# Designing a minibinder for an iron-only hydrogenase system regulator

The target is the iron-only hydrogenase system regulator from *Anaerotruncus colihominis*, or possibly one domain of it.

Target sequence: MDTRIALIGIIVEEPSAADRINAVLHEYAPYIVGRMGIPYRQKEVCIISVVIDAPGDLISALSGKLGMLGGVSIKTVYSKVPAGKDPGACAG

Starting binder: SSEKLVEGHFKMMAIMAKILENGGPTEETMEEFRELFEEVAEEDEELGERFREFARRFLRLFS

Computed backbone of the complex, before any changes:
Amino acid sequence: MDTRIALIGIIVEEPSAADRINAVLHEYAPYIVGRMGIPYRQKEVCIISVVIDAPGDLISALSGKLGMLGGVSIKTVYSKVPAGKDPGACAG
Amino acid sequence: SSEKLVEGHFKMMAIMAKILENGGPTEETMEEFRELFEEVAEEDEELGERFREFARRFLRLFS
């Protein structure tokens, strides 16, 4: 029930990794809100952005699977986590 | 050019990251999107439409 929004930036440094990336993303298709890929032909890389809305553990699993692929670099940005229960509490 | 489109893609991700960290869009980030979409559309009209649609889906998550 509780989900988070995340942006996953994927740099495909080896063209041969594209099929493996797509297979991993397909596993998470129900949670993927949108994705966009831009080829960078001069450097023979591809840049993929994925927006996902899913439970945090599931987002972490996807990021981990992508990060384990050879020839791929990723970075994941999560939505702001709801504040814990103690902002300013100690001041009172 | 391919470099300009790639740069645009990174700018889009940076704007989206700001929105995620803020917990929603602001007037500033919405203006940044508008300027970005115009820049990309000048380079590639079809890709500009794809940038807009991607951003729209993302923004709906905050409505």

All structures and binding effects here are predictions, not laboratory measurements.

## H9F

Problem: His9, in the binder's first helix, touches target Ile38, Ile47 and Ile48 and hydrogen-bonds to Ser49. Would H9F make a stronger or weaker candidate?

Solution: Stronger, the prediction suggests. Phe9 loses the hydrogen bond and Ile48 but reaches target Met36, while binder Phe51 releases Ile38. This greasy patch probably prefers a nonpolar ring. The mutant becomes the parent sequence.

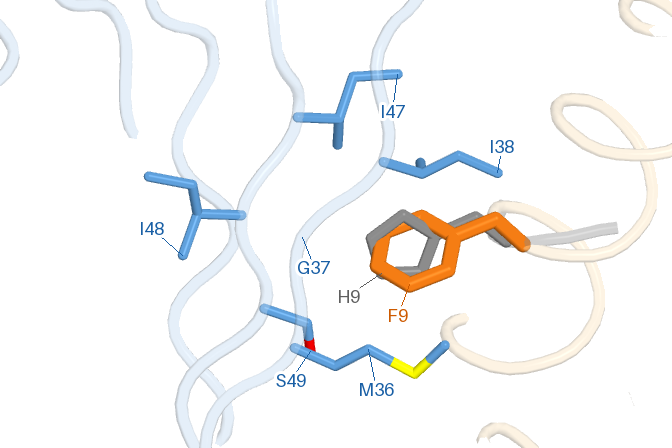
H9F (old side chain gray, new orange) beside target Met36, Ile38, Ile47 and Ser49 (blue). The close-ups each come from a single predicted structure, whose polar contacts are dashed; only those that persist from model to model count as bonds in the text.

## L47F+F54H

Problem: In binder helix 3, Leu47 grazes target Met36 and Ile38, while Phe54 covers Gly34, Arg35, Met36, Ser49 and Val51. Does L47F+F54H strengthen, weaken or preserve binding?

Solution: It strengthens predicted binding, and both substitutions join the parent sequence. Phe47 settles against Met36 and Ile38, and His54 trades Val51 for a hydrogen bond to Ser49. Either could explain the gain, which comes despite binder Ser2 losing its bond to target Gln42.

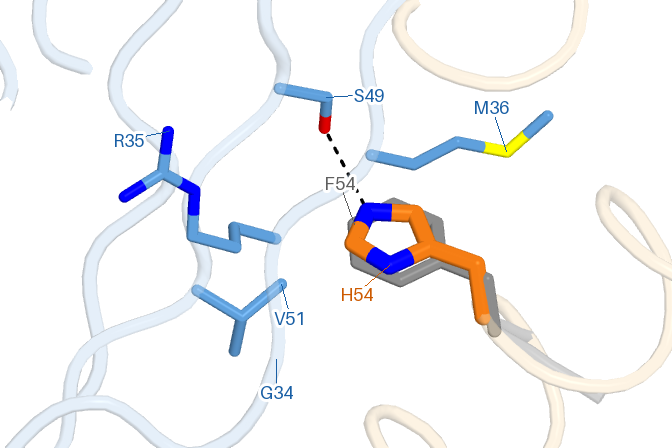
F54H beside target Gly34, Arg35, Met36, Ser49 and Val51.

## V6A

Problem: Binder Val6, in helix 1, leans on target Tyr40. Is V6A worth synthesizing for tighter binding?

Solution: Probably not; predicted binding looks unchanged, so the parent sequence stays. Ala6 still reaches Tyr40, and binder Ser2 gains a hydrogen bond to the backbone of target Arg41. A methyl group apparently suffices.

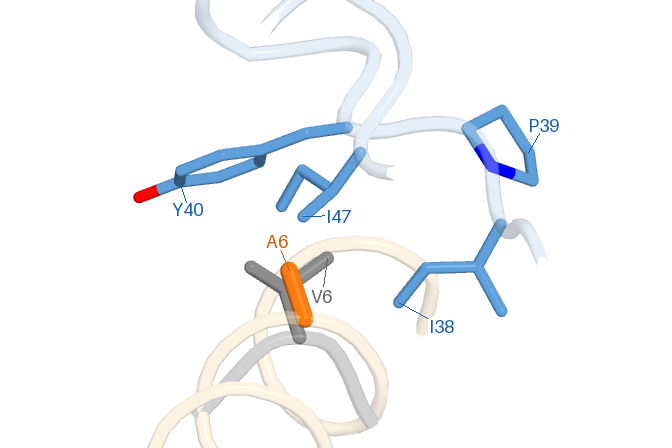
V6A near target Ile38, Pro39, Tyr40 and Ile47.

## F9L+L20M+H54F

Problem: Binder Leu20, in helix 1, nestles among target Ile5, Ala6, Leu7, Val77 and Ser79, sharing a backbone hydrogen bond with Lys80. Binder Phe9 and His54 both meet target Met36 and Ser49. Does F9L+L20M+H54F make the binder less effective?

Solution: Yes, in the prediction. Leu9 keeps most contacts, Met20 adds target Tyr78 and Phe54 regains Val51, but the hydrogen bonds to Lys80 and Ser49 disappear. Those losses may outweigh the added packing.

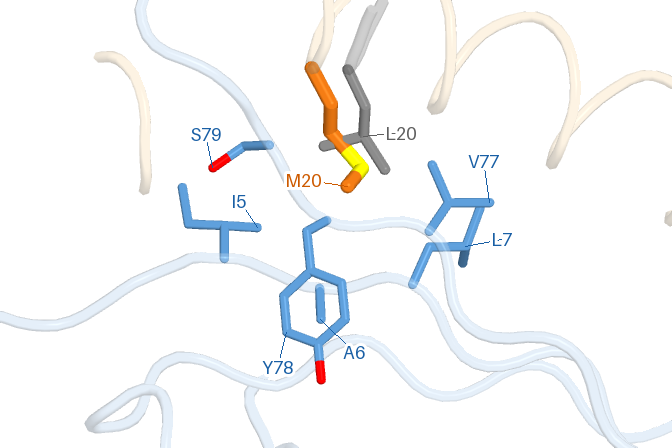
L20M among target Ile5, Leu7, Val77 and Tyr78.

## G23F+R50I

Problem: The binder's loop residue Gly23 brushes target Lys80, and its helix 3 residue Arg50 rests on target Met36. Is G23F+R50I a stronger or weaker candidate?

Solution: Far weaker, as modelled. The binder docks differently, with Ile50 against target Ile38 and Tyr40 and Phe23 lacking a stable partner. Replacing a flexible glycine might strain the loop, but neither substitution is tested alone.

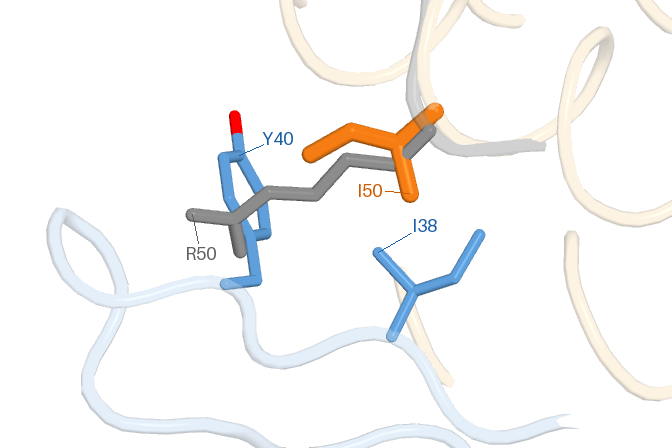
R50I near target Ile38 and Tyr40, with the old binder overlaid on the new pose.

## L20E

Problem: Binder Leu20 occupies the target's Ile5, Leu7 and Val77 pocket. What is the best estimate of how L20E affects binding?

Solution: It greatly weakens predicted binding, and no reliable placement emerges. Burying a negative charge among hydrocarbon side chains is probably too costly.

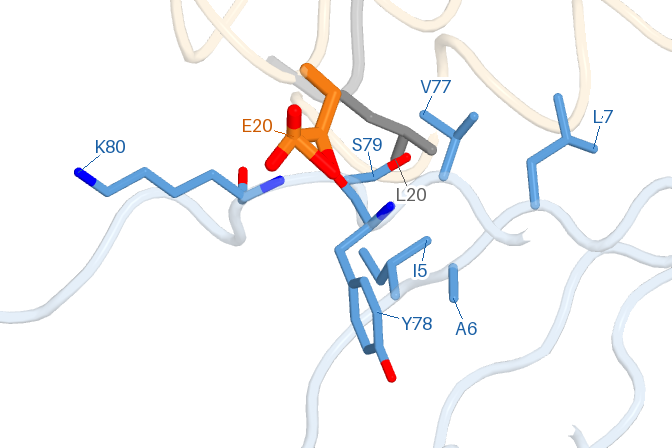
L20E beside target Ile5, Leu7, Val77 and Lys80.

## A55V

Problem: Ala55, in binder helix 3, has no lasting target contact. Is A55V worth making for tighter binding?

Solution: Probably not; computed binding is about the same, and the parent sequence stands. Binder Ser2 regains its bond to target Gln42, but Val55 finds no partner, presumably lying too far away.

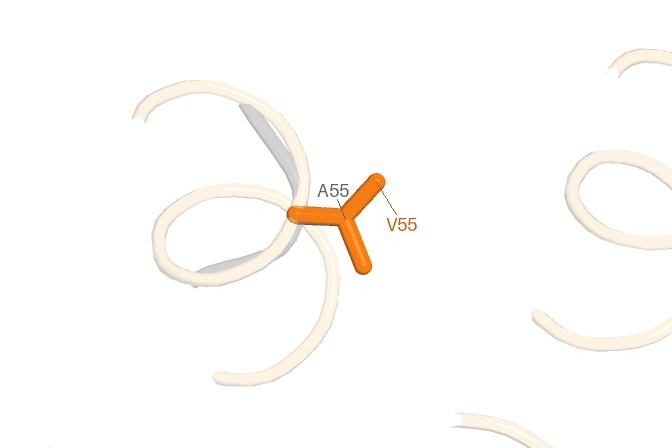
A55V, with no target residue close enough to draw.

## F10H+M13R+A17R

Problem: Along binder helix 1, Phe10 touches target Ile47, Met13 touches Leu7 and Ser49, and Ala17 touches Val77. Does F10H+M13R+A17R render the binder less effective?

Solution: Yes, predicted binding is much poorer. His10 and Arg13 only skim the target, Arg17 approaches the positive target Lys75, and binder Leu20 loses its backbone bond. Lost packing and charge repulsion may both contribute.

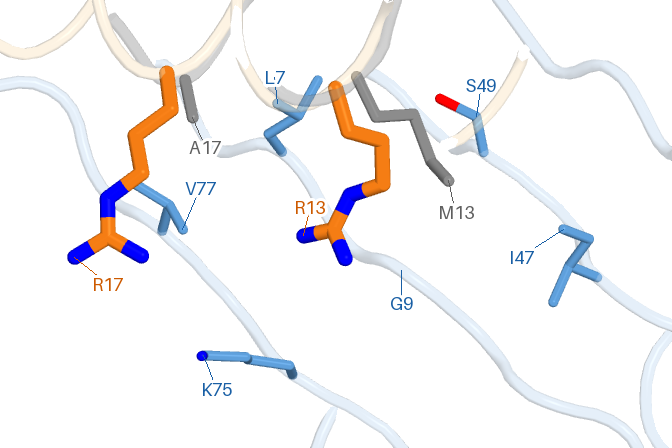
M13R+A17R near target Leu7, Ser49, Lys75 and Val77.

## E3H+L61K

Problem: Near the binder's two ends, Glu3 grazes target Gln42 and Leu61 contacts target Ile5 and Val33. Would E3H+L61K be stronger or weaker?

Solution: Neither; it is predicted to be equivalent and is not kept. His3 hydrogen-bonds to Gln42, while Lys61 retains the packing and adds a salt bridge to target Asp53. Competition from water may cancel these polar gains.

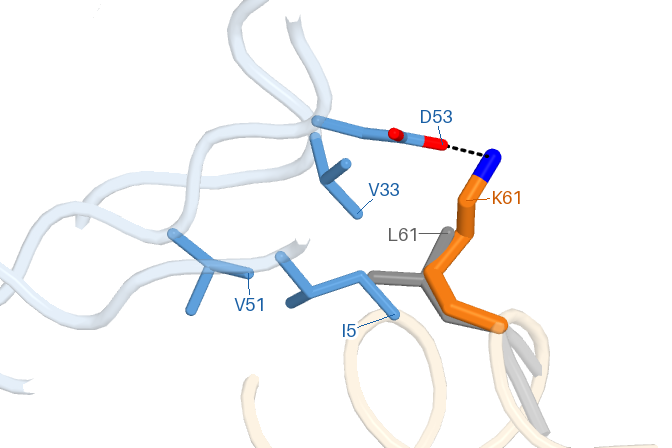
L61K beside target Ile5, Val33 and Asp53.

## V6W

Problem: Binder Val6 sits against target Tyr40. Does V6W strengthen, weaken or preserve binding?

Solution: It weakens it sharply, by this computed estimate. Trp6 keeps Tyr40 and adds target Ile47, so the contacts do not explain the drop. The bulky ring may crowd the interface.

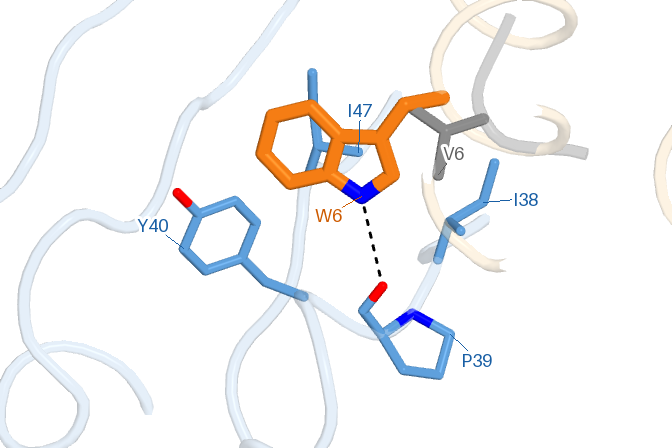
V6W near target Ile38, Tyr40 and Ile47.

## E3A+L20Q+H54F

Problem: Binder Glu3 skims target Gln42, Leu20 fills its nonpolar pocket, and His54 bonds to target Ser49. Does E3A+L20Q+H54F merit synthesis?

Solution: No, it is expected to bind far worse, and its placement is uncertain. Polar Gln20 is a plausible culprit given L20E, though the other substitutions could contribute.

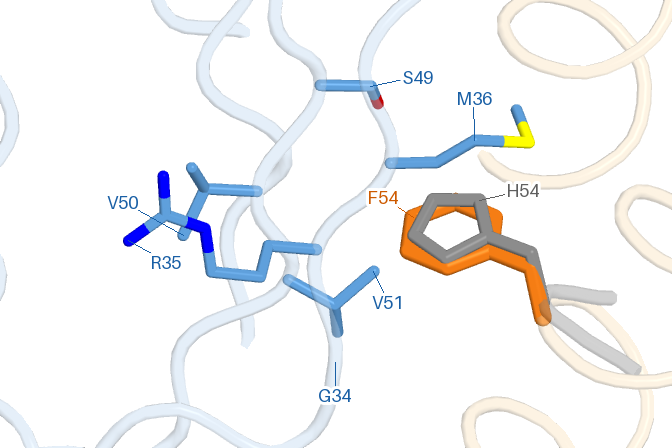
H54F beside target Met36, Ser49 and Val51.

## L5Y+F10D

Problem: In binder helix 1, Leu5 brushes target Ile38 and Phe10 covers target Ile47. Does L5Y+F10D make binding less effective?

Solution: Yes, far less in the prediction. Tyr5 remains peripheral, Asp10 loses hold of the target, and binder Phe9 leaves target Met36. A short, charged side chain probably cannot cover Ile47, though its effect is not isolated.

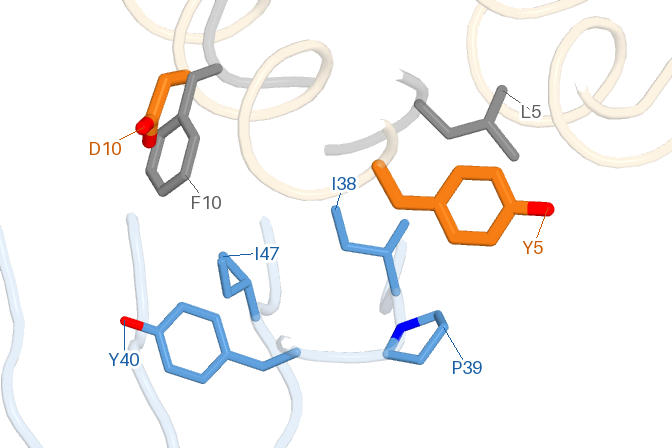
L5Y+F10D near target Ile38, Tyr40 and Ile47.

## S2N+V6A+F10L

Problem: Binder Ser2 has no consistent partner, while Val6 and Phe10 touch target Tyr40 and Ile47, respectively. Would S2N+V6A+F10L be a stronger or weaker candidate?

Solution: Stronger, as modelled, and it becomes the parent sequence. Asn2 hydrogen-bonds to the target backbone at Pro39 and Arg41, Ala6 keeps Tyr40, and Leu10 spans Tyr40 and Ile47. Binder Glu7 also gains packing and a hydrogen bond with Tyr40. Smaller side chains may let the helix settle closer, but V6A alone is neutral, so the gain probably needs at least one other substitution.

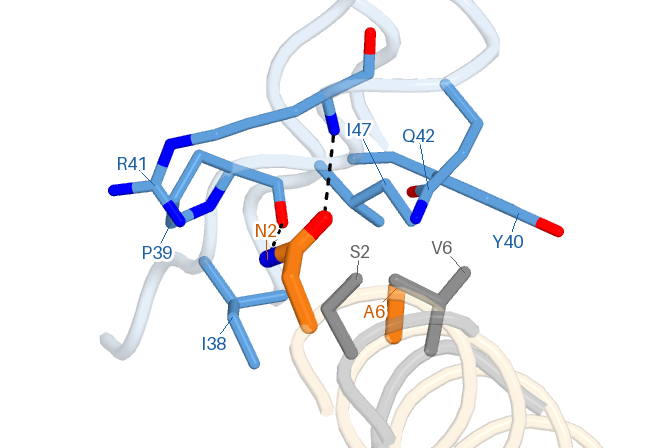
S2N+V6A beside target Pro39, Tyr40 and Arg41.

## L20F

Problem: Binder Leu20 lies between target Ile5, Leu7 and Val77. Is L20F likely to strengthen, weaken or preserve binding?

Solution: It greatly weakens predicted binding. Phe20 keeps leucine's contacts and adds target Tyr78, while binder Glu7 loses its packing against target Tyr40. That hardly explains the drop; the rigid ring may fit poorly.

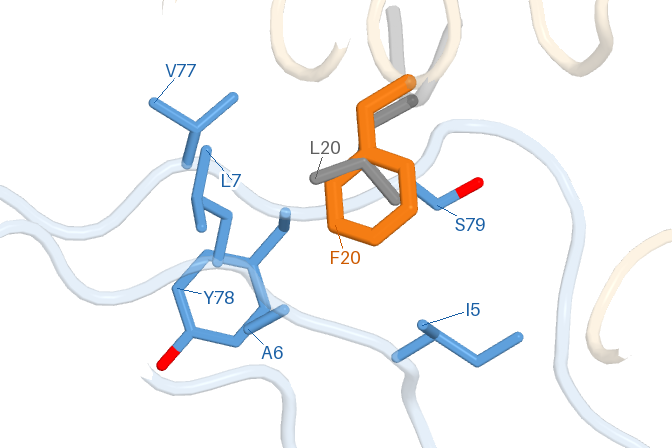
L20F among target Ile5, Leu7, Val77 and Tyr78.

## F58D

Problem: Phe58, in binder helix 3, rests on target Val51. Is F58D worth synthesizing?

Solution: No, predicted binding is far worse, with no dependable docked arrangement. Aspartate likely leaves Val51 uncovered and puts a charge in nonpolar surroundings.

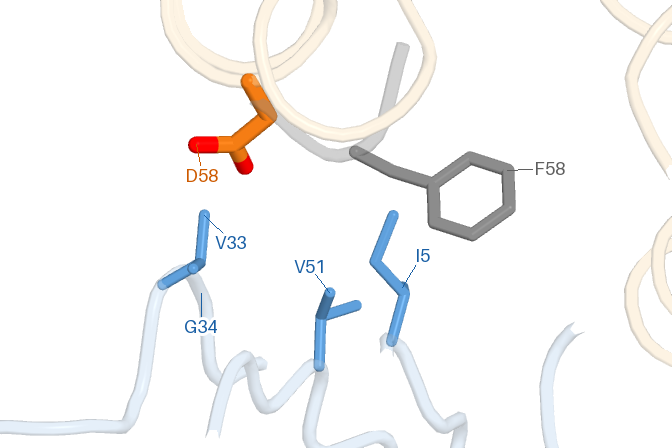
F58D overlaid on the earlier pose, near target Ile5, Val33 and Val51.

## F9L+L20Q

Problem: Binder Phe9 contacts target Met36, Ile38, Ile47 and Ser49, while Leu20 fills the pocket by target Leu7. Does F9L+L20Q leave the binder less effective?

Solution: Yes, much less, as computed, and the mutant cannot be placed confidently. Glutamine's amide probably suits the pocket poorly, although the smaller Leu9 may also matter.

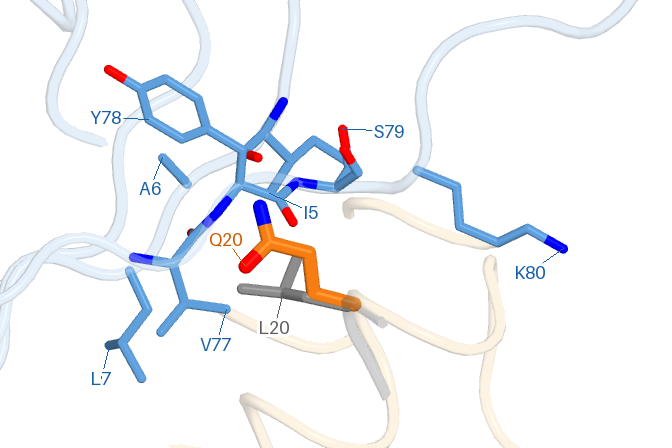
L20Q overlaid on the earlier pose, near target Ile5, Leu7 and Val77.

## L20S+E21I+F58L

Problem: Beside the binder's pocket-filling Leu20, Glu21 grazes target Val77 and Lys80; binder Phe58 meets target Val51. Would L20S+E21I+F58L be stronger or weaker?

Solution: Far weaker by prediction, with no trustworthy pose. Shrinking two nonpolar contact residues may remove essential packing, but the three effects cannot be separated.

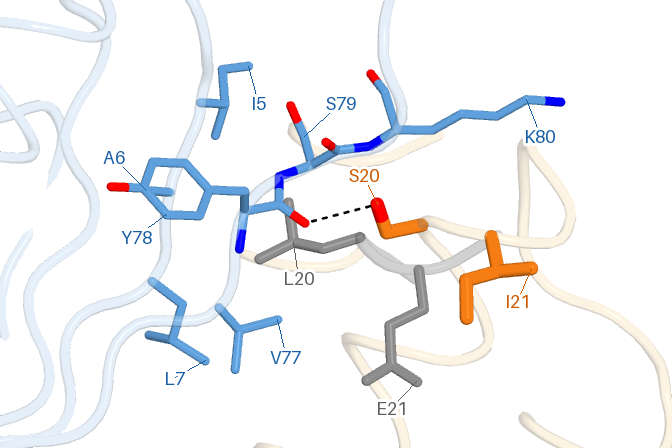
L20S+E21I near target Leu7, Val77 and Lys80.

## The overall best design

The best design carries S2N+V6A+H9F+F10L+L47F+F54H and is predicted to bind far better than the start.

Final sequence: SNEKLAEGFLKMMAIMAKILENGGPTEETMEEFRELFEEVAEEDEEFGERFREHARRFLRLFS

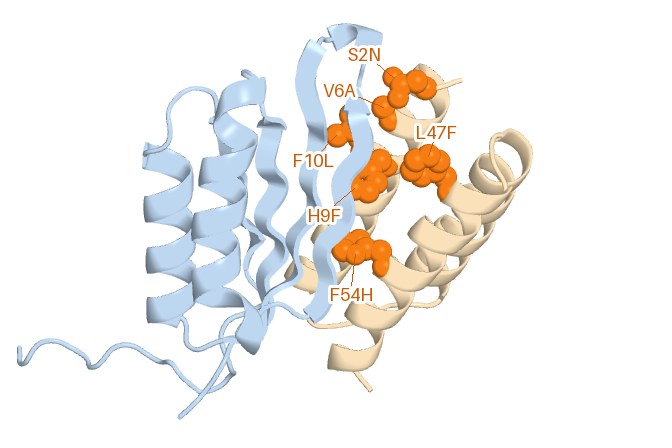
The final complex, with the target pale blue, the binder pale orange and substituted side chains as orange spheres.

## What this target wants

The predictions favor two helices laying nonpolar side chains across the target's strands. Binder Phe9, Phe47 and Phe51 cover target Met36 and Ile38, while binder Phe58 covers target Val51. Binder position 20 appears to need leucine's shape as well as its greasiness, since glutamate and phenylalanine both fare badly.

Along helix 1, they favor a small residue at position 6 and nonpolar ones at 10, 13 and 17. Polar binder residues Asn2, Glu7 and His54 supply hydrogen bonds. Apart from position 6, this evidence comes from combined substitutions, and extra polar contacts do not always help.

The predictions argue against tryptophan at binder position 6, charges facing the nonpolar patches and, more tentatively, a positive side chain near target Lys75.